# Reading a minibinder interface on a Wbl-type iron-sulfur protein

The most distinctive residue of this site was a target glutamate, which met arginines from both the first and second helices of the starting binder. The target was the 4Fe-4S Wbl-type domain-containing protein from Corynebacterium hadale, and the binder was a 92-residue minibinder that made most of its contacts through helix 1.

Target sequence: MMIDQALDLTWHTHAKCVRLSCPSMYDTPPGSGDKSLPVKFVRAVEACELCPVSSQCARQALAEQPIGVIMAGIPLPQGSWWAPSYRQTYSRALDRIAAGEPMHAVVVEELCAVRGRERCASIIARRALKIRRGAALLPTPIEEIEGGGNV

Starting binder: DDIRLDAFHNHMLFKNARSRFFRAKESKDPEERRQLLESARRRIDGSEEFLRKLEAYKGTPKGPYVRKVVDPGELERKEREHEELKRKYLGE

Modelled complex:
Amino acid sequence: MMIDQALDLTWHTHAKCVRLSCPSMYDTPPGSGDKSLPVKFVRAVEACELCPVSSQCARQALAEQPIGVIMAGIPLPQGSWWAPSYRQTYSRALDRIAAGEPMHAVVVEELCAVRGRERCASIIARRALKIRRGAALLPTPIEEIEGGGNV
Amino acid sequence: DDIRLDAFHNHMLFKNARSRFFRAKESKDPEERRQLLESARRRIDGSEEFLRKLEAYKGTPKGPYVRKVVDPGELERKEREHEELKRKYLGE
């Protein structure tokens, strides 16, 4: 039973973010990618891909409804992402990840399947493959994502 | 790594508390609002416990690792925000 998030901290010792990174890398990035390429979606997938406890993380996000943090590959907004104005896209994404679906596919289908995000979807697919093949295990710095091939 | 875990728990509890204050502000059910504020207080208390642990490390050989895990000034900023949230939503 999930009584309080603070009381169930046992799975966190296995989390990718705890083992390989630091908490500030898991704040939802600022809206610098508001142009035509939402940097936050690419960053969130890179940060969490291959995390061995992503199902537990997604379930905790659904229960705790945190804002402004990356959980289970999902860059949760600074607002009520569970409200009808978000059309349940974040909640559905988390439900699917909690059920064991690959987060990169879920993010593409639930969050990038809108006009203007096609490049983001292709970037996510490419970065997820690179991570799954062991070529990149840590999040790409935001400036490198926005800069594309310039760095 | 106990420092990374402590830092992550401090950060997560802080974020969870913020969400509960945000949810309580939007709730139209007085009982739900009360339960959310009570839950937020518990998370602030937990976050403060881990914050104290992180501060204690600064006076030990592990202090440099704290600086690698937590951005400069982040702990001070969180402490100030904890006090502001308690004052604004909990009447402290």
């Amino acid at each position: 039973m999930m009584i309080d998030q603070a009381l169930d901290l046992t799975w966190h010792t296995h989390a990718k973010c705890v083992r390989l990174s630091c908490p500030s890398m898991y704040d939802t990035p600022p809206g610098s990618g508001d142009k035509s390429l939402p940097v936050k979606f690419v960053r969130a997938v890179e940060a969490c891909e291959l995390c061995p406890v992503s199902s537990q993380c997604a379930r905790q996000a659904l229960a705790e409804q945190p804002i402004g943090v990356i959980m289970a590959g999902i860059p949760l907004p600074q607002g009520s992402w569970w409200a009808p104005s978000y059309r349940q896209t974040y909640s559905r994404a988390l439900d699917r990840i909690a059920a064991g679906e690959p987060m990169h596919a879920v993010v593409v289908e639930e969050l990038c399947a809108v006009r203007g995000r096609e490049r983001c979807a292709s970037i996510i697919a490419r970065r997820a493959l690179k991570i799954r093949r062991g070529a990149a295990l840590l999040p790409t710095p935001i400036e490198e994502i926005e800069g594309g091939g310039n760095v | 790594d106990d420092i990374r875990l402590d830092a992550f728990h401090n950060h997560m509890l802080f974020k969870n508390a913020r969400s509960r204050f945000f949810r309580a502000k939007e709730s139209k059910d007085p009982e739900e609002r009360r339960q959310l504020l009570e839950s937020a207080r518990r998370r602030i208390d937990g976050s403060e416990e881990f914050l104290r642990k992180l501060e204690a490390y600064k006076g030990t050989p592990k202090g440099p690792y704290v600086r690698k895990v937590v951005d400069p000034g982040e702990l001070e900023r969180k402490e100030r925000e904890h006090e502001e949230l308690k004052r604004k939503y909990l009447g402290e």

All structures and binding changes described here came from computational prediction, and none was observed in an experiment. Each variant was built on the best design so far, which I call the working design, and compared with it. Mutations always refer to the binder.

## The cysteine patch and the middle of helix 1

F8H replaced a helix 1 phenylalanine that rested against target Cys17 and Val18. This mutation in the binder was predicted to strengthen binding. His8 kept those contacts, added target His12, Cys22 and Pro23, and hydrogen-bonded to the backbone of Cys17 and Ser21. The patch probably suited a ring that could both pack and satisfy exposed backbone groups, which phenylalanine cannot do. F8H was carried forward.

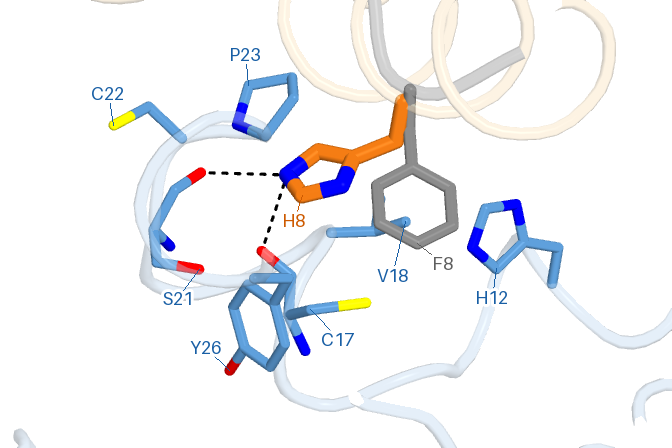
F8H, with the old side chain in gray, the new one in orange, and target residues including Cys17, Ser21 and Pro23 in blue. The close-ups each come from a single predicted structure, whose polar contacts are dashed; the description keeps to bonds found in a majority of the models.

N16F changed an asparagine midway along helix 1 that lay against target Glu64. Introduced into the working design, it produced a gain in predicted binding. Phe16 reached target Leu7, Gln60, Pro66 and Met71 as well as Glu64, suggesting that the ring filled a partly nonpolar hollow that asparagine had left open. It joined His8 in the working design.

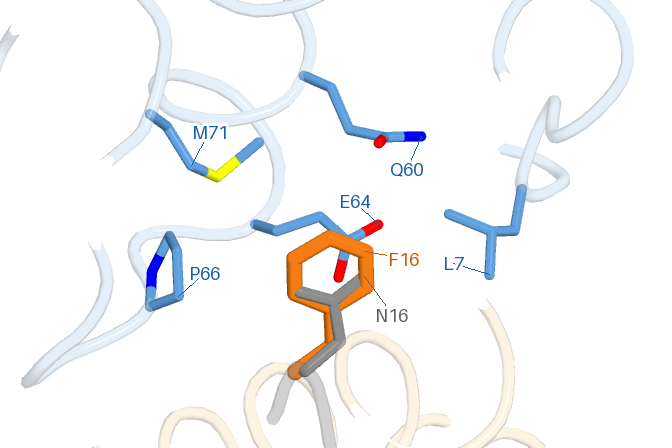
N16F among target Leu7, Gln60, Glu64, Pro66 and Met71.

L5M/F16Y altered both that ring and binder Leu5, which touched target His12 and Val18. The pair probably left the binder holding less tightly, according to the model, and was dropped. Met5 added target Thr13, while Tyr16 kept the ring's neighbors and hydrogen-bonded to target Gln60. Farther along, binder Glu26 lost its hydrogen bonds to target Ser80 and Trp82. Accommodating the hydroxyl may have cost more than it returned, but neither mutation was tested alone.

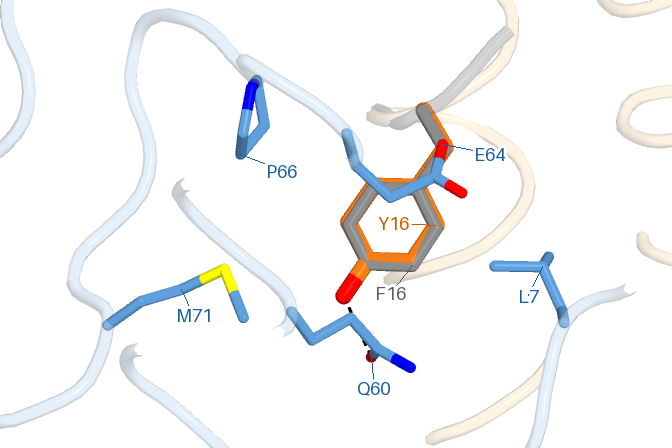
F16Y with target Gln60, Glu64, Pro66 and Met71.

## Around target Ser21 and Pro23

Y65K replaced a helix 3 tyrosine that leaned on target Pro23. The mutation left computed binding about as it was and was not kept. Lys65 hydrogen-bonded to the backbone of target Leu20 instead, so one peripheral contact may simply have stood in for another.

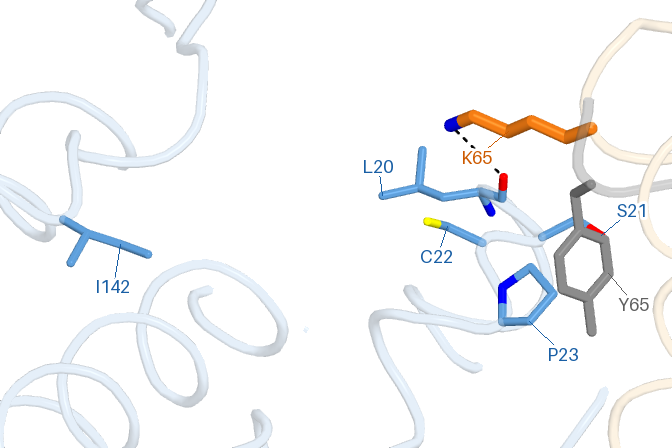
Y65K near target Leu20, Ser21, Cys22 and Pro23.

R42T/Y65M changed the same tyrosine along with Arg42 of helix 2, which formed a salt bridge with target Asp4. In the working design, the pair produced essentially no net change in predicted binding. Thr42 touched target Ile3, and Met65 touched target Cys22. Neither original side chain seemed indispensable, although opposing effects could have canceled. Both originals stayed.

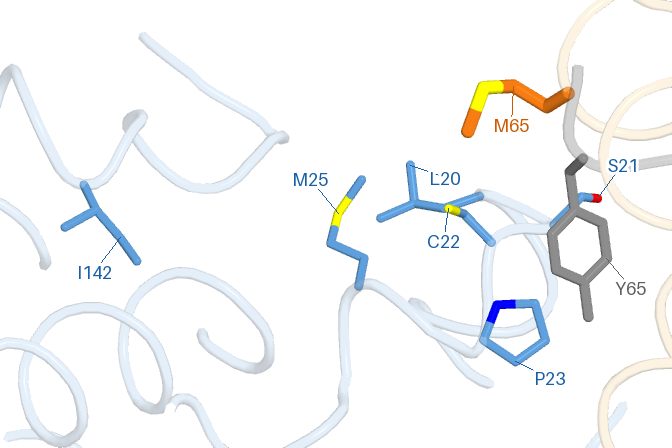
Y65M beside target Cys22, Pro23 and Met25.

R4K/Q35M altered Arg4 of helix 1, hydrogen-bonded to the side chain and backbone of target Ser21, and Gln35 of helix 2, which only grazed target Ile3. The model suggested a much looser hold on the target, and the variant was discarded. Lys4 hardly reached Ser21, Met35 brushed target Ile3 and Asp4, and the binder shifted, with its His11 losing a hydrogen bond to target Asp27. Lysine may have lacked arginine's reach and bonding geometry, but Met35 could also have been responsible.

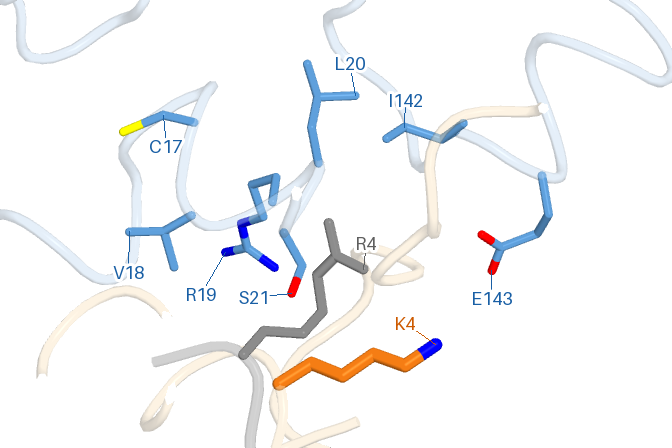
R4K near target Val18, Arg19, Leu20 and Ser21.

## The Glu64 region and the target's N terminus

S19H enlarged a helix 1 serine that hydrogen-bonded to the backbone of target Gln65 and sat against Pro66. This mutation was predicted to weaken binding severely, and the binder could no longer be placed reliably. An imidazole was probably too bulky where the helix ran so close to the target backbone. Ser19 stayed.

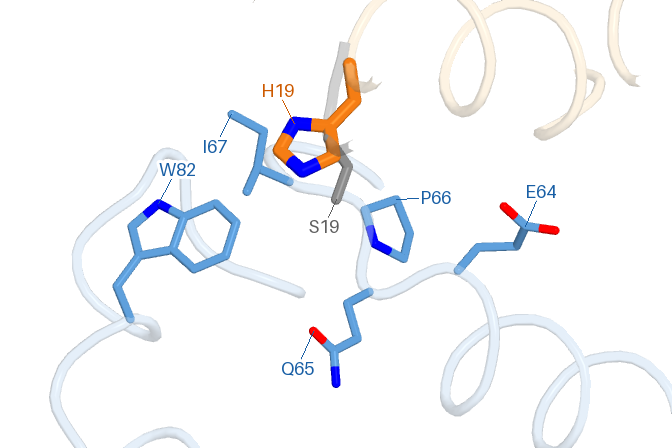
S19H with target Glu64, Gln65, Pro66 and Ile67.

Q35E put a negative charge on the helix 2 position that skimmed target Ile3. Introduced into the working design, it produced a large loss in computed binding and was rejected. Glu35 made only glancing contact with target Met1 and Ile3, yet the binder moved: its Phe16 lost target Leu7, and its Glu26 lost the bonds to target Ser80 and Trp82. Repulsion from nearby target Asp4 was a possible cause, though the local contacts did not explain so large an effect. This sensitivity was another reason not to blame Lys4 alone for the R4K/Q35M result.

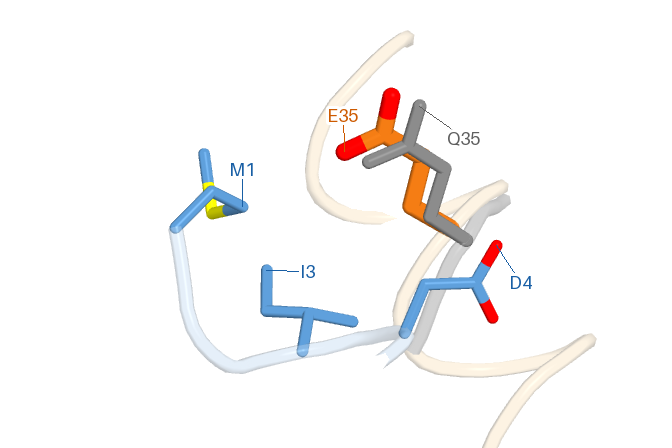
Q35E beside target Met1, Ile3 and Asp4.

L36V shortened a helix 2 leucine that rested on target Ile3. By the prediction, it probably left the binder attached far less tightly, and no trustworthy arrangement of the complex emerged. Valine has less reach and is less favorable in a helix, and either might have unsettled helix 2. Leu36 was retained.

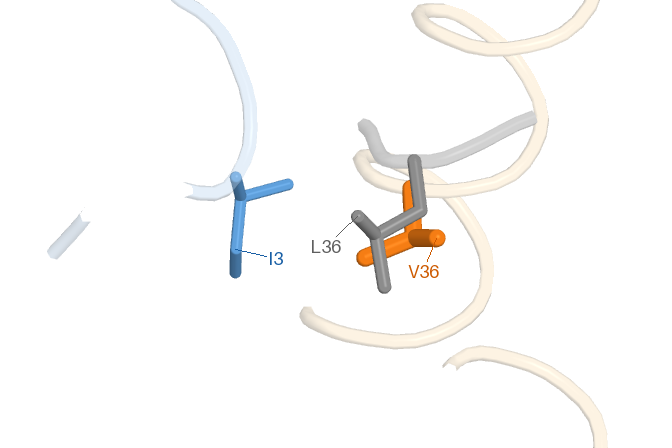
L36V next to target Ile3.

F16L/L36V combined that same mutation with a leucine in place of the ring that spanned target Leu7, Gln60, Glu64, Pro66 and Met71. Together they weakened predicted binding and were dropped. Leu16 no longer reached Gln60 or Met71, and Val36 had no lasting contact with the target, consistent with poorer filling at both sites. The loss was smaller than with L36V alone, which the contacts did not explain, so I would be cautious about the size of that earlier penalty.

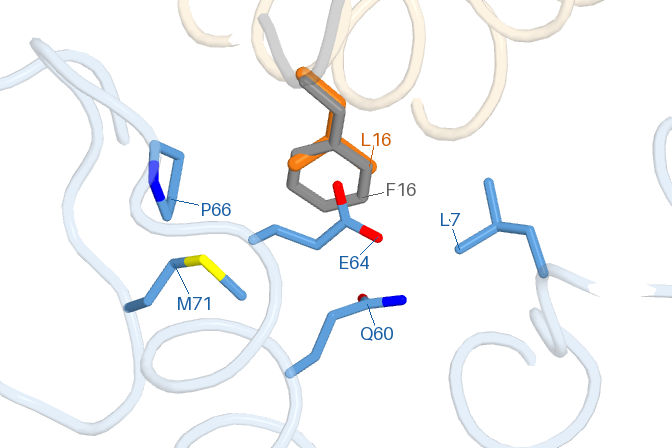
F16L among target Leu7, Gln60, Glu64, Pro66 and Met71.

F16H/R67K put histidine into the hollow occupied by Phe16 and changed a helix 3 arginine that had no persistent target contact. Added to the working design, the pair produced a loss in modelled binding and was not kept. His16 hydrogen-bonded to target Gln60 and touched Leu7, Glu64 and Pro66 but missed Met71, while Lys67 remained unengaged. The smaller, more polar ring was the likelier cause, though it was not isolated.

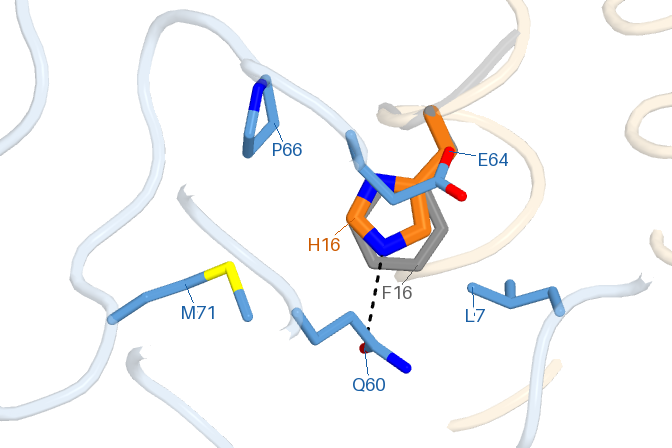
F16H with target Leu7, Gln60, Glu64 and Met71.

E26D/S39P shortened the helix 1 glutamate bonded to target Ser80 and Trp82 and replaced a helix 2 serine that just brushed target Ile3. The binder was expected to hold far less tightly, and the model found no dependable placement for it. Proline could have disrupted helix 2, and aspartate could have fallen short of its partners, but their shares could not be separated. Neither was carried forward.

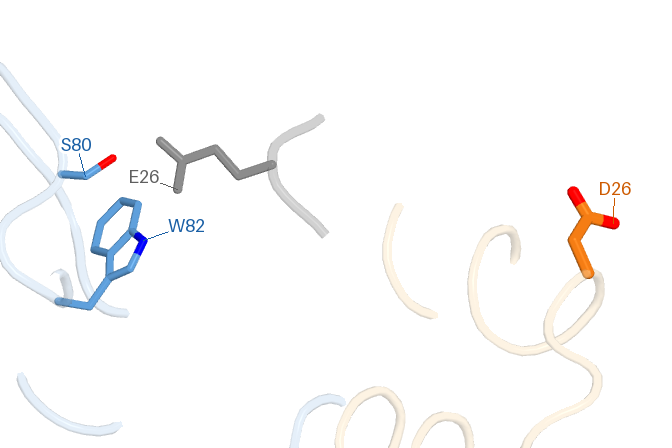
E26D, with the variant laid onto the earlier design's pose, beside target Ser80 and Trp82.

S39G removed the side chain of that serine near target Ile3. This mutation left predicted binding roughly unchanged and was not adopted. Gly39 made no consistent target contact, suggesting that the serine side chain contributed little. Any harm from proline at this position would then more likely have come through the backbone.

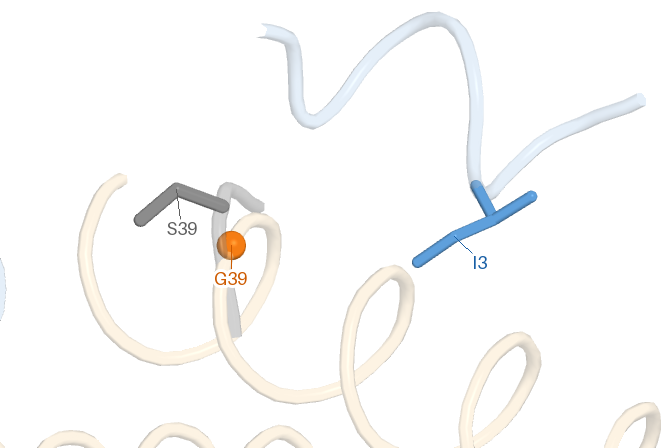
S39G next to target Ile3.

F16R put a flexible, charged side chain in place of the ring lying between target Leu7, Gln60, Glu64, Pro66 and Met71. In the working design, it produced a loss in computed binding. Arg16 lay against Gln60, Glu64 and Met71 without forming a salt bridge, contact with Leu7 and Pro66 disappeared, and the binder shifted. Despite the neighboring glutamate, the hollow seemed to prefer a nonpolar ring, and Phe16 stayed.

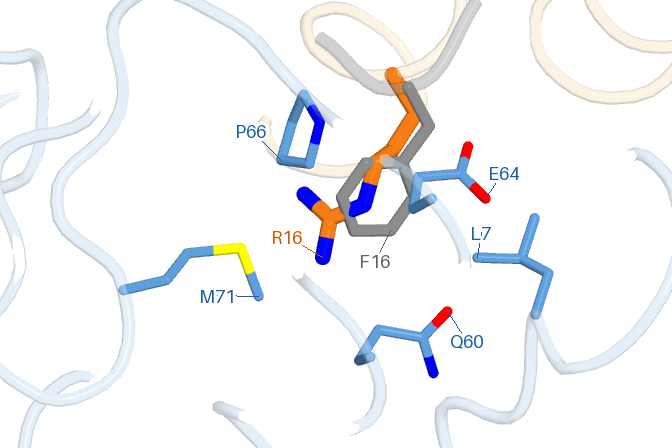
F16R among target Leu7, Gln60, Glu64, Pro66 and Met71.

R43I replaced the helix 2 arginine that formed a salt bridge with target Glu64. It probably left the binder gripping much more weakly, going by a prediction that gave no reliable bound orientation. Isoleucine offers neither the charge nor the reach for that bridge, which may have tethered helix 2 to the site. Arg43 was retained.

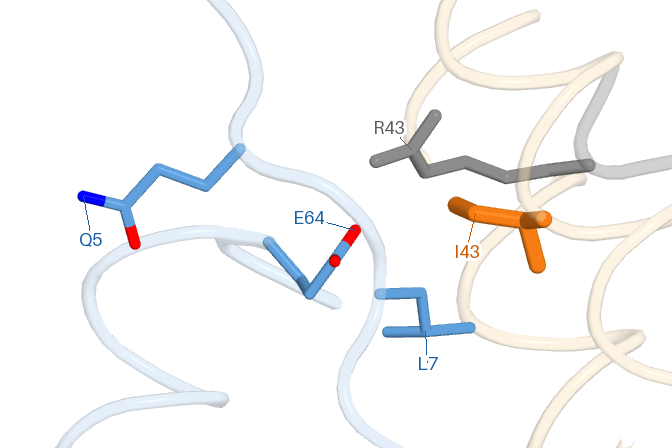
R43I near target Gln5, Leu7 and Glu64.

## Target Leu9 and the rim of the site

H9R/E32K changed His9 of helix 1, which touched target Leu9 and hydrogen-bonded to target His12, and Glu32, which scarcely met target Ile3. These mutations in the binder were predicted to strengthen binding, and both were carried forward. Arg9 lay along Leu9 and hydrogen-bonded to its backbone, while Lys32 had no stable target contact. Binder Arg4 also gained contact with target Val18 and Arg19, although binder Met12 lost target Val69 and Met71. Arg9 may have reseated the start of helix 1, or the added positive charge may have suited the site's acidic residues. Neither mutation could be credited alone.

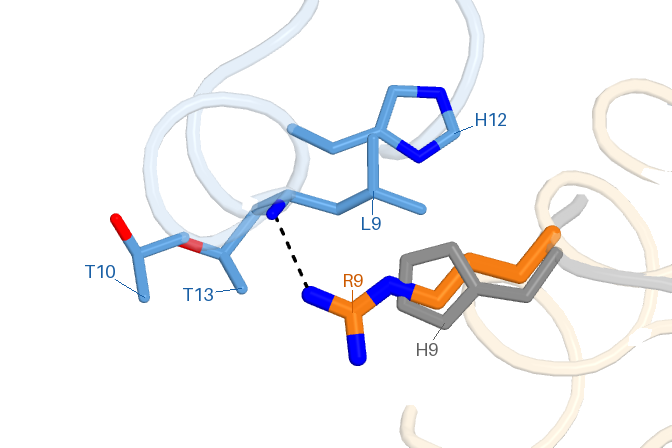
H9R with target Leu9, Thr10, His12 and Thr13.

R18Q/K68R altered Arg18 of helix 1, hydrogen-bonded to the backbone of target Ile67, and a helix 3 lysine with no regular target partner. Introduced into the updated working design, the pair produced no appreciable change in predicted binding and was not kept. Gln18 only grazed Ile67, while binder Arg9 gained a hydrogen bond to target His12. The bond from Arg18 may have been dispensable, or offset by gains elsewhere.

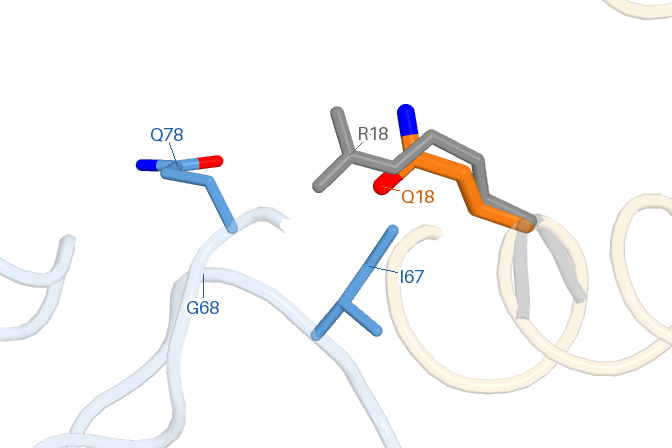
R18Q beside target Ile67, Gly68 and Gln78.

S39T added a methyl group to the helix 2 serine, which now sat at the edge of target Asp4. In the model, it probably left the binder holding about as tightly. Thr39 was just as marginal a contact, which fitted the glycine result in suggesting little role for this side chain. Ser39 stayed.

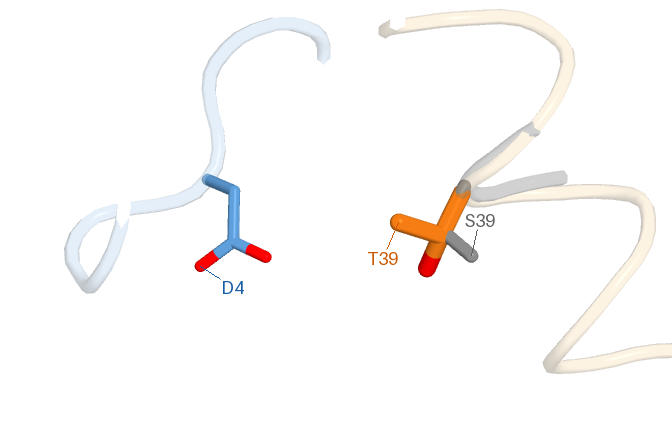
S39T next to target Asp4.

## The interface as a whole

The best design carried F8H/H9R/N16F/E32K. It was predicted to bind far better than the starting binder, and its interface was modelled with confidence.

Final binder: DDIRLDAHRNHMLFKFARSRFFRAKESKDPEKRRQLLESARRRIDGSEEFLRKLEAYKGTPKGPYVRKVVDPGELERKEREHEELKRKYLGE

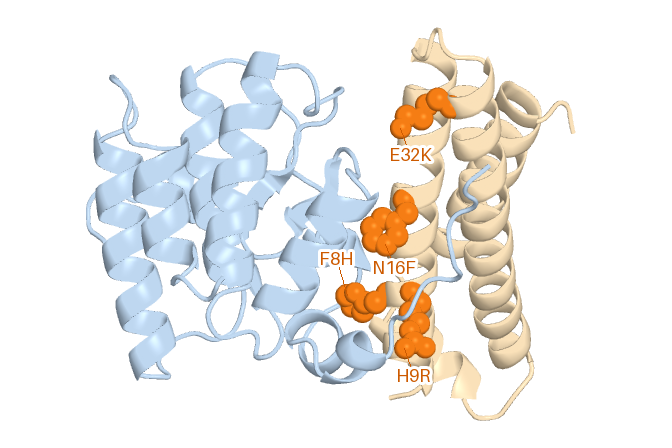
The whole final complex, with the target in pale blue, the binder in pale orange, and side chains that differ from the start as orange spheres.

The predictions favored a binder that laid helix 1 across the site with two different rings. At position 8 they favored histidine, which packed into the cysteine patch while bonding to the target backbone. At position 16 they favored phenylalanine, spanning target Leu7, Pro66 and Met71. Asparagine and arginine fared worse there, as did tyrosine, leucine and histidine, although each of those three came with a second mutation.

Around those rings, the favored design kept a small serine at 19 against the backbone of target Gln65, and Arg43 paired with target Glu64. Arg9 and Lys32 were favored as a pair. Binder Arg4 near target Ser21 and binder Glu26 near target Ser80 and Trp82 looked worth keeping, on less direct evidence. Binder Lys15 and Arg20 formed salt bridges with target Asp27 and Glu64 respectively, but were never varied.

The predictions argued against bulk at binder position 19, a nonpolar replacement at 43, an acid at 35, valine at 36 and possibly proline within helix 2. Positions 18, 42, 65 and 68 appeared more forgiving, as did 39 with glycine or threonine. A new hydrogen bond did not guarantee better predicted binding, and a faint contact did not make a position safe to change.